A protein surface that mixes hydrocarbon with charge poses two problems at once: a partner must cover the nonpolar groups, and it must leave the polar ones either paired or wet. The target here, a response regulator from Lacisediminimonas, offered such a surface where helices met neighbouring loops.

The target sequence, possibly one domain of the protein, was: MNKNSKALSVLIVDDNEDSACIIKAMLEALAPVRARIAHEPMAALDVAATDPPDLCLLDIGLPGMDGYDLAACLRKSLPDTVFVALSGMHRDENRELATGVRFSRFLEKPARMEALKALLDEVEASR

The starting design, a minibinder of 70 residues, was: PRFSARRLARKAIEKAEREGIEVSPELIELVPAFAPYFVSYAANIAGETDDEVVALIVEDAVIVNEARNQ

Backbone model:
């Protein structure tokens, strides 16, 4: 198992600034992470191209672009990144099949501290 | 909003101190920012009292303390 001594890199994609900042603060309280926030799809694509994260938390309810389509675009630049969906809705397996995108987890909003801790532990163990 | 972030933050810190739970600087900064989060949180939890929300904040502090001690 590879152990990486560098801080875990996280991209949070969420158009709600308060929600994104809270998730970032929760992650930072749990572990040494380097978190970036993108409030809309083009910003997320720019970060993916220039500073690829270990973990992407993607609000699939973003305005302006289908979140599954955005995830598919991000995956092209991010073959090794763990994708986790943030949603007020349950996993849609048909949409995953249609786009070819697989999220390792779906986290319901609001994100719970225990769920975020479990996620960080899992991602750390797999890198 | 139904819940005051400042009031909830104060109550959570007081409860954690009474229970001997360390309140990390990161959690202290989180509690005032929690107000929008706690509206959603209360909607997802059967209880709607300050004490129930405060208890959940303190549970999060325990989780943070465990993570920091690993």
């Amino acid at each position: 198992m590879n152990k990486n001594s560098k801080a875990l890199s996280v991209l949070i994609v969420d158009d709600n600034e308060d929600s994104a900042c809270i998730i970032k603060a929760m992650l930072e309280a749990l572990a040494p992470v380097r978190a970036r926030i993108a409030h809309e799809p083009m910003a997320a694509l720019d970060v993916a191209a220039t500073d690829p994260p270990d973990l992407c938390l993607l609000d699939i309810g973003l305005p302006g672009m289908d979140g599954y389509d955005l995830a598919a675009c991000l995956r092209k630049s991010l073959p090794d990144t763990v994708f986790v969906a943030l949603s007020g809705m349950h996993r849609d397996e048909n949409r995953e099949l249609a786009t070819g995108v697989r999220f390792s987890r779906f986290l319901e909003k609001p994100a719970r501290m225990e769920a975020l801790k479990a996620l960080l532990d899992e991602v750390e163990a797999s890198r | 909003p139904r819940f005051s972030a400042r009031r909830l933050a104060r109550k959570a810190i007081e409860k954690a101190e009474r229970e001997g739970i360390e309140v990390s600087p990161e959690l202290i900064e989180l509690v005032p920012a929690f107000a929008p989060y706690f509206v959603s949180y209360a909607a997802n939890i059967a209880g709607e009292t300050d004490d129930e929300v405060v208890a959940l904040i303190v549970e999060d502090a325990v989780i943070v303390n465990e993570a920091r001690n690993q």

Every verdict on binding came from a predicted interface, so structures and outcomes alike were computed, not measured. In each round a script chose edits and applied them to the working design, the best found so far.

Round 1 introduced E26D/D60N. The binder's E26, in helix 2, lay against target A29, and its D60, in helix 3, against target M113. The model said the pair greatly weakened the interface, and the starting design stood. The variant could not be placed reliably on the target, so the effects of shortening one acid and neutralizing the other could not be traced.

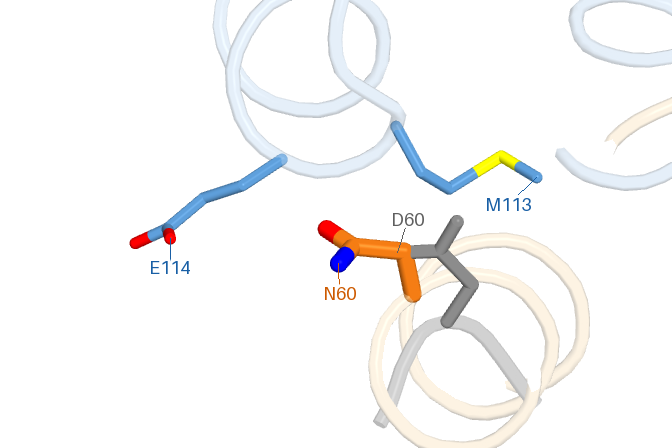
D60N is shown near target M113 and E114, with the old side chain gray, the new one orange and target residues blue. These views use one predicted model apiece and draw its polar contacts as dashes; only those that persist from model to model count as bonds in the text.

Round 2 made L30M/Y37V in helix 2. L30 had touched target A25, while Y37 rested on target I22 and P110 and hydrogen-bonded to the backbone of A111. The swap was predicted to leave about as good a binder and was not kept. M30 met target A29, V37 retained only I22, and binder F34 lost its contact with I22. The contacts did not explain why these losses cost so little.

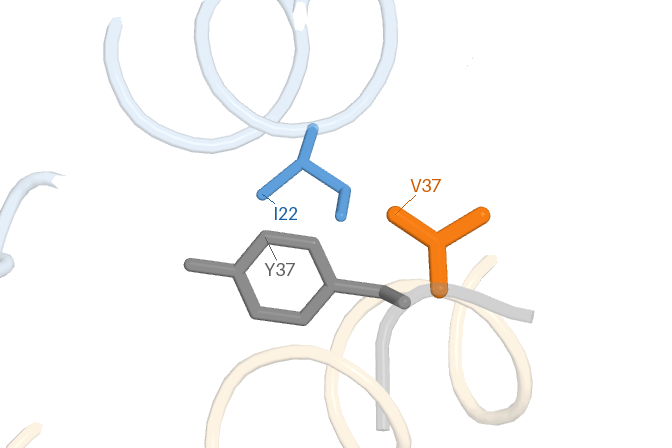
Y37V is shown beside target I22.

Round 3 tried Y41H, in the loop after helix 2, where the tyrosine leaned on target R112. The prediction flagged a gain in affinity, and the variant became the working design. The binder shifted, bringing H41 against target K109 and P110. Binder Y37 gained target S19 and I23, and binder F38 gained P110, while contacts with target A25, E114 and K117 lapsed. The smaller ring probably let the binder settle differently against the target loop.

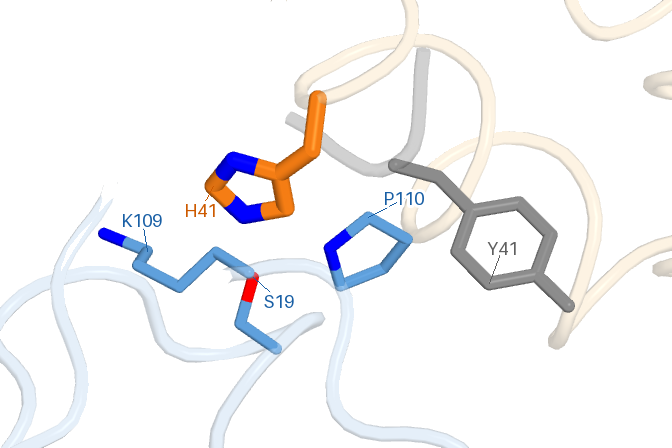
Y41H is shown with target S19, K109 and P110.

Round 4 combined H41Y/E48M/D60Y. H41 touched target K109 and P110, and E48, also in a loop, had no steady partner. D60 now lay against target M26 and M113, with a salt bridge to R112 and a hydrogen bond to the M113 backbone. Assessed in the model, the variant fell far short of the working design and was dropped. No dependable bound structure emerged. Replacing a well-paired carboxylate with a bulky ring was a plausible cause, though not an isolated one.

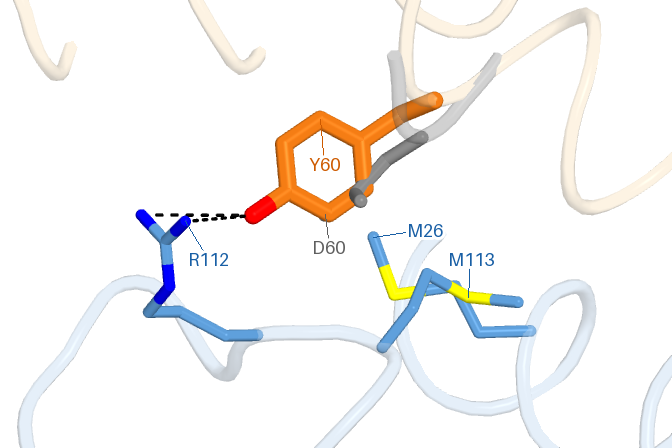
D60Y is shown with target M26, R112 and M113.

Round 5 made the single edit H41T, replacing the ring that lay on target K109 and P110. With threonine introduced, predicted affinity fell, and histidine stayed. T41 touched only P110, which suggested that the short, branched side chain gave up a useful contact with the lysine.

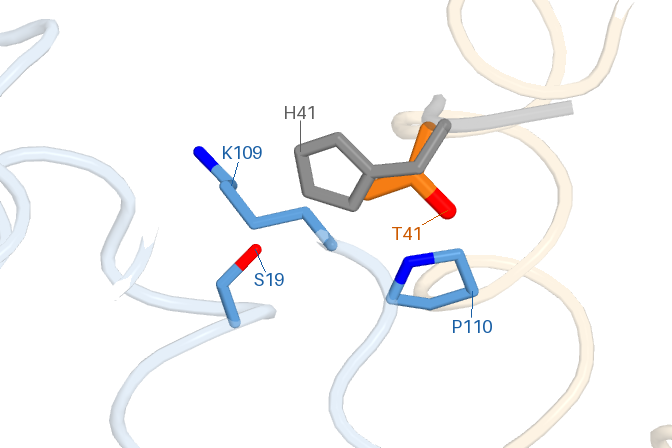
H41T is shown with target S19, K109 and P110.

Round 6 brought F34L/F38N/I45S. In helix 2, F34 covered target I22 and M26, and F38 covered M26, P110 and R112; the loop residue I45 also met P110. The model indicated a weaker interface, and the edits were discarded. In a shifted pose, L34 moved to target A25, A29 and M113, N38 only grazed R112, and S45 had no lasting contact. Binder H41 also lost target K109. The three edits together probably removed too much nonpolar cover from M26 and P110.

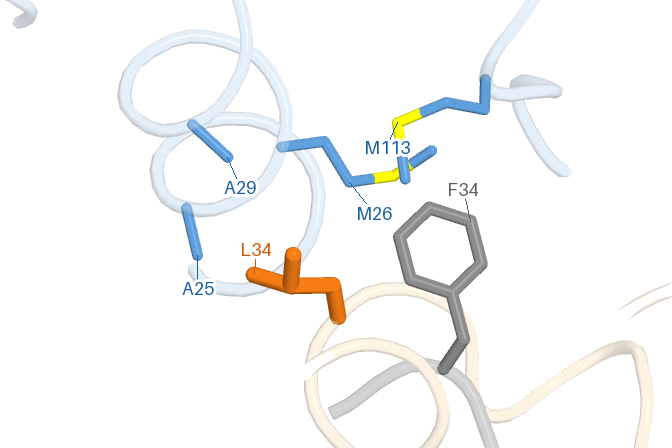
F34L is shown with target A25, M26, A29 and M113.

Round 7 tested Y37F/F38A/E59Y. Y37 spanned target S19, I22, I23 and P110 and bonded to the A111 backbone. F38 sat on target M26, P110 and R112, and E59, in helix 3, formed a salt bridge with R112. These swaps were expected to leave a much weaker binder and were rejected. The model found no convincing placement. A hydroxyl, a packed ring and a charge had gone together, and any of them might have mattered.

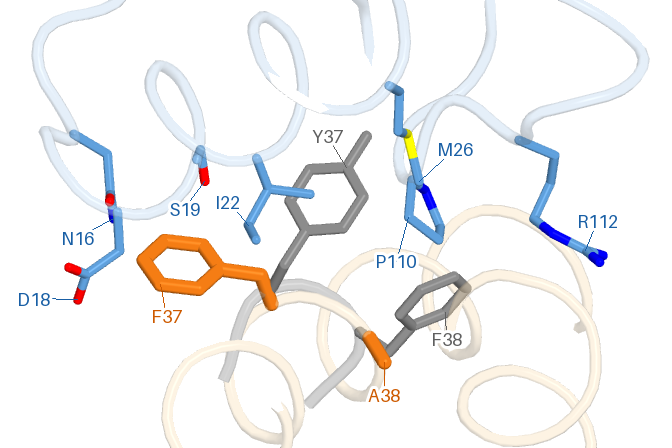
Y37F/F38A is shown with target residues including S19, I22, M26, P110 and R112.

Round 8 made P36R/F38M in helix 2. P36 had no regular contact with the target, whereas F38 touched M26, P110 and R112. The prediction signalled a large affinity gain, and both edits entered the working design. R36 lay against target D18 and formed a salt bridge with it, while M38 kept only P110. Binder A33, N44 and V64 picked up target I22, E108 and A25, respectively, although D60 and V64 shed other contacts. The new reach to D18, the removal of a proline from a helix and the flexibility of methionine could each have contributed.

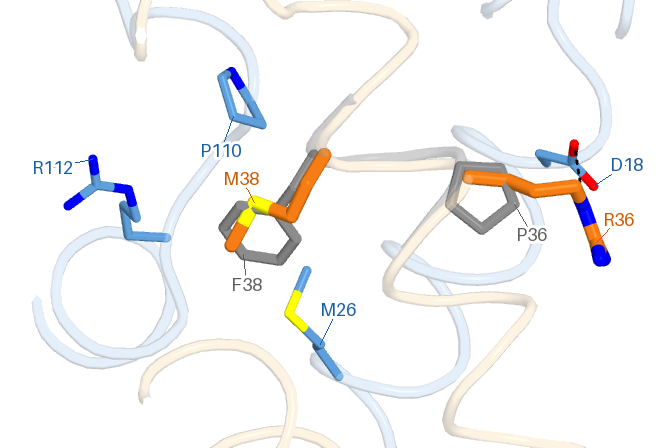
P36R/F38M is shown with target D18, M26, P110 and R112.

Round 9 introduced E17R/L56M. E17, in helix 1, had no steady target partner, and L56, in helix 3, rested on target R112. On computed assessment the variant performed like the working design, which was retained. R17 remained unengaged and M56 still met R112, consistent with one nonpolar chain standing in for another.

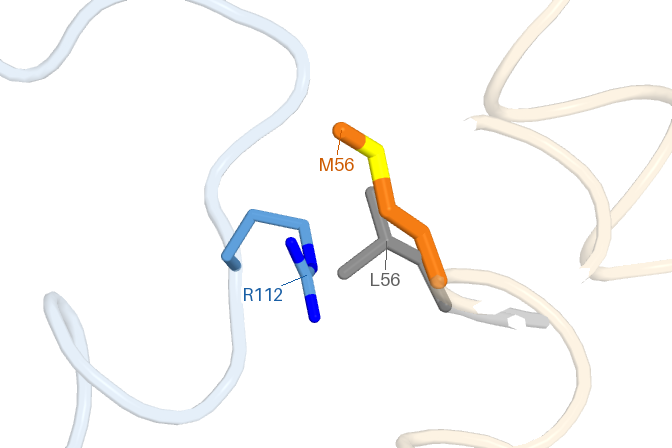
L56M is shown beside target R112.

Round 10 tried R68F near the end of helix 3, where the arginine just brushed target A25. With phenylalanine in place, predicted affinity fell steeply, and the edit was set aside. F68 did lie against A25, so the contacts did not account for the loss. A largely exposed position may have suited a charge better than an aromatic ring.

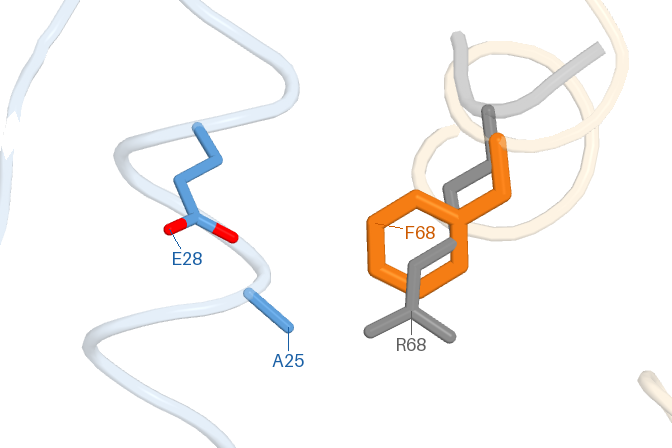
R68F is shown with target A25 and E28.

Round 11 made S40N/N44D. S40, in helix 2, skimmed target N16 and S19. The loop residue N44 touched target E108 and K109 and hydrogen-bonded to the K109 backbone. According to the model the pair weakened the interface, and it was not carried forward. N40 made only glancing contacts, and D44 lay on K109 and P110 without the hydrogen bond. Losing the amide donor and placing an acid near E108 offered a likely explanation, though S40N could not be excluded.

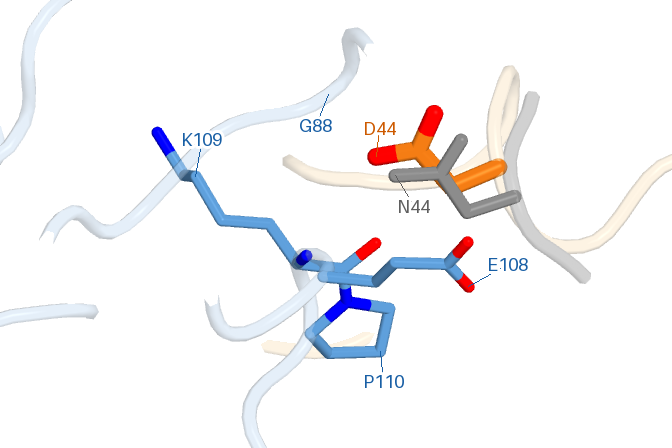
N44D is shown with target G88, E108, K109 and P110.

Round 12 combined R36T/H41D/I63Q. R36 was paired with target D18, H41 touched K109 and P110, and I63, in helix 3, touched M113. The exchange was predicted to leave a roughly equal binder, so the working design stood. T36 let go of D18, D41 formed a salt bridge with K109, and Q63 stayed on M113. One ion pair may have compensated for the other, or the pair with D18 may have been worth little.

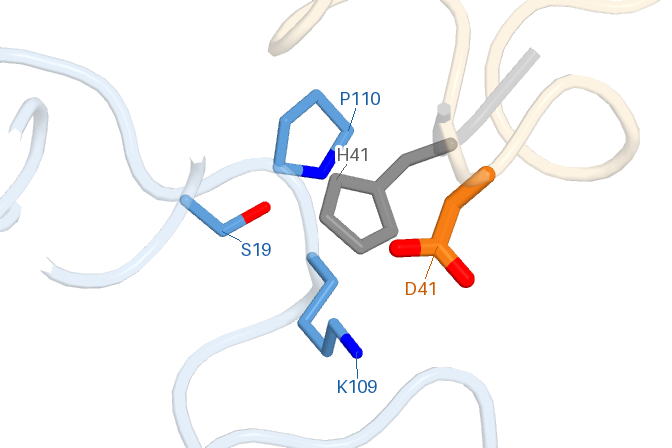
H41D is shown with target S19, K109 and P110.

Round 13 tested F34I alone, replacing the ring that covered target I22 and M26. The model flagged a loss of affinity, and phenylalanine remained. I34 kept I22 but not M26, although binder D60 gained a contact there. Leucine had also lost M26 in round 6, suggesting that the broad ring bridged these two target residues better than a smaller aliphatic group.

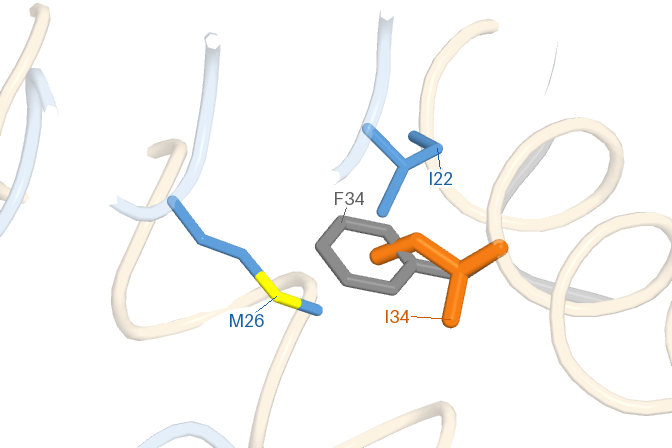
F34I is shown with target I22 and M26.

Round 14 introduced R36I/H41Y/L56Q. R36 held its salt bridge to target D18, H41 lay on K109 and P110, and L56 on R112. Assessed in the model, this binder outperformed the working design and replaced it. I36 touched D18 without an ion pair, Q56 hydrogen-bonded to R112, and Y41 both contacted and hydrogen-bonded to target S19 and K109. The new hydrogen bonds plausibly helped, although no edit could be credited alone. In the starting design Y41 had met R112 instead, so the value of tyrosine here seemed to depend on whether its surroundings let it reach K109.

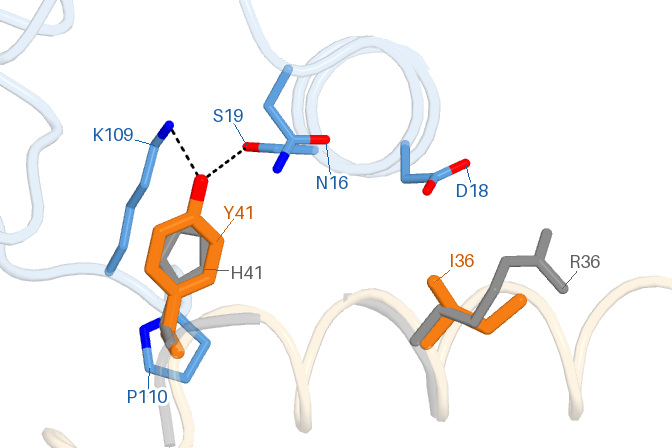
R36I/H41Y is shown with target N16, D18, S19, K109 and P110.

Round 15 made I28T at a helix 2 position with no steady target contact. With the edit introduced, predicted affinity held about level, and isoleucine was kept. T28 likewise found no partner, which probably explained the indifference, and a new contact between binder Y37 and target M26 brought no evident benefit.

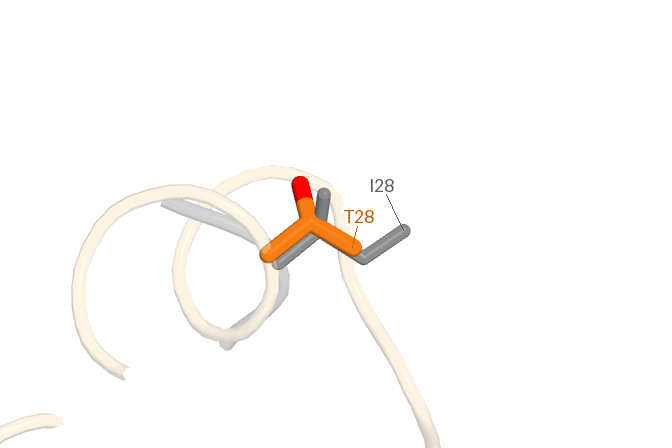
I28T is shown with no target residue near enough to be drawn.

Round 16 tried G47D at a loop glycine that did not regularly meet the target. The model said the interface was left essentially intact, and the edit was not adopted. D47 stayed unengaged, presumably keeping its charge in water, while binder Y37 and V64 gained contacts with target M26.

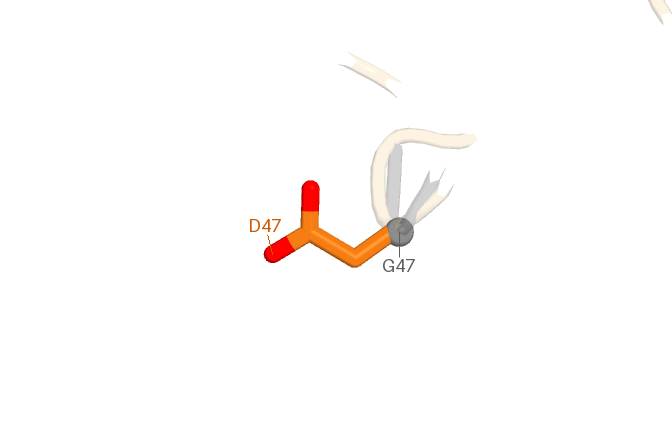
G47D is shown with no target residue within drawing distance.

Round 17 combined F34A/Y41F/N44Q. F34 covered target I22 and M26, Y41 bonded to S19 and K109, and N44 touched E108 and bonded to the K109 backbone. Swapping in all three was predicted to leave a far weaker binder, and the working design was unchanged. No trustworthy pose was obtained. The missing ring, the missing hydroxyl and the lengthened amide could each have undone part of the fit.

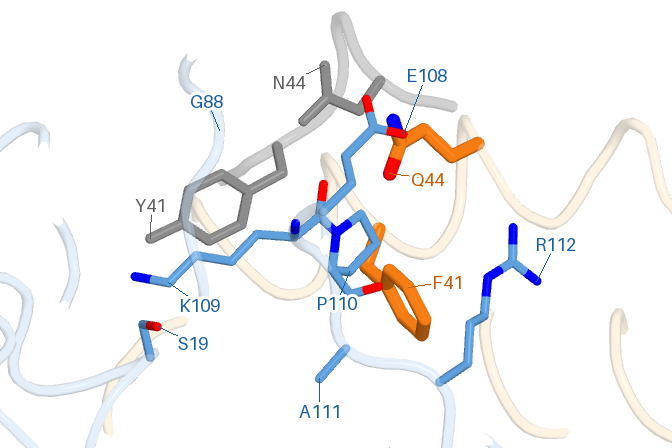
Y41F/N44Q is shown with target residues including S19, E108, K109 and P110.

The best design overall was that of round 14: PRFSARRLARKAIEKAEREGIEVSPELIELVPAFAIYMVSYAANIAGETDDEVVAQIVEDAVIVNEARNQ

It differed from the start by P36I/F38M/L56Q, position 41 having returned to tyrosine. Its interface was modelled with confidence, and it was predicted to bind far better than the starting design.

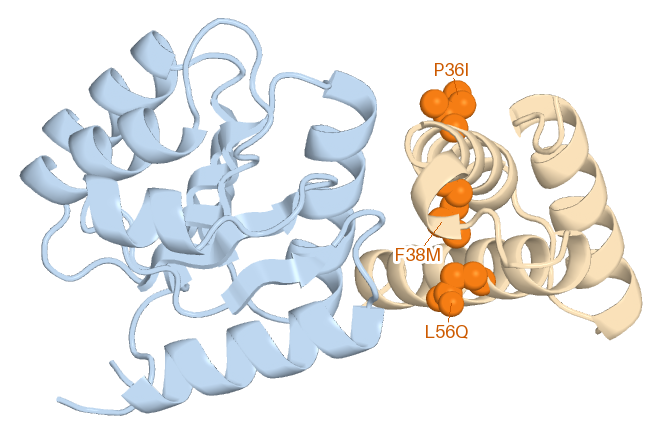
The whole final complex is shown with the target pale blue, the binder pale orange and side chains that differ from the start as orange spheres.

The predictions favored a binder that covered the target's nonpolar patch and answered the polar groups around it. Position 34 did best as an aromatic ring across target I22 and M26. Binder Y37 spanned target S19, I22, I23 and P110 and bonded to the A111 backbone, although valine was tolerated there in an early paired edit. Binder M38 and I45 supplied nonpolar cover for target P110, while in helix 3 D60 and I63 met target M113, and the small V64 and A67 met A29.

Around that core, the favored designs had a side chain at 41 that reached target K109, a neutral amide at 44 for the K109 backbone, and arginine or isoleucine in place of proline at 36 beside target D18, where a salt bridge appeared optional. In the best design, binder Q56 and E48 gave target R112 a hydrogen bond and a countercharge. The predictions disfavored smaller side chains at 34, threonine at 41 and phenylalanine at 68. Less certainly, because the edits came in groups, they also argued against alanine or asparagine at 38, an acid at 44 and replacing the aspartate at 60.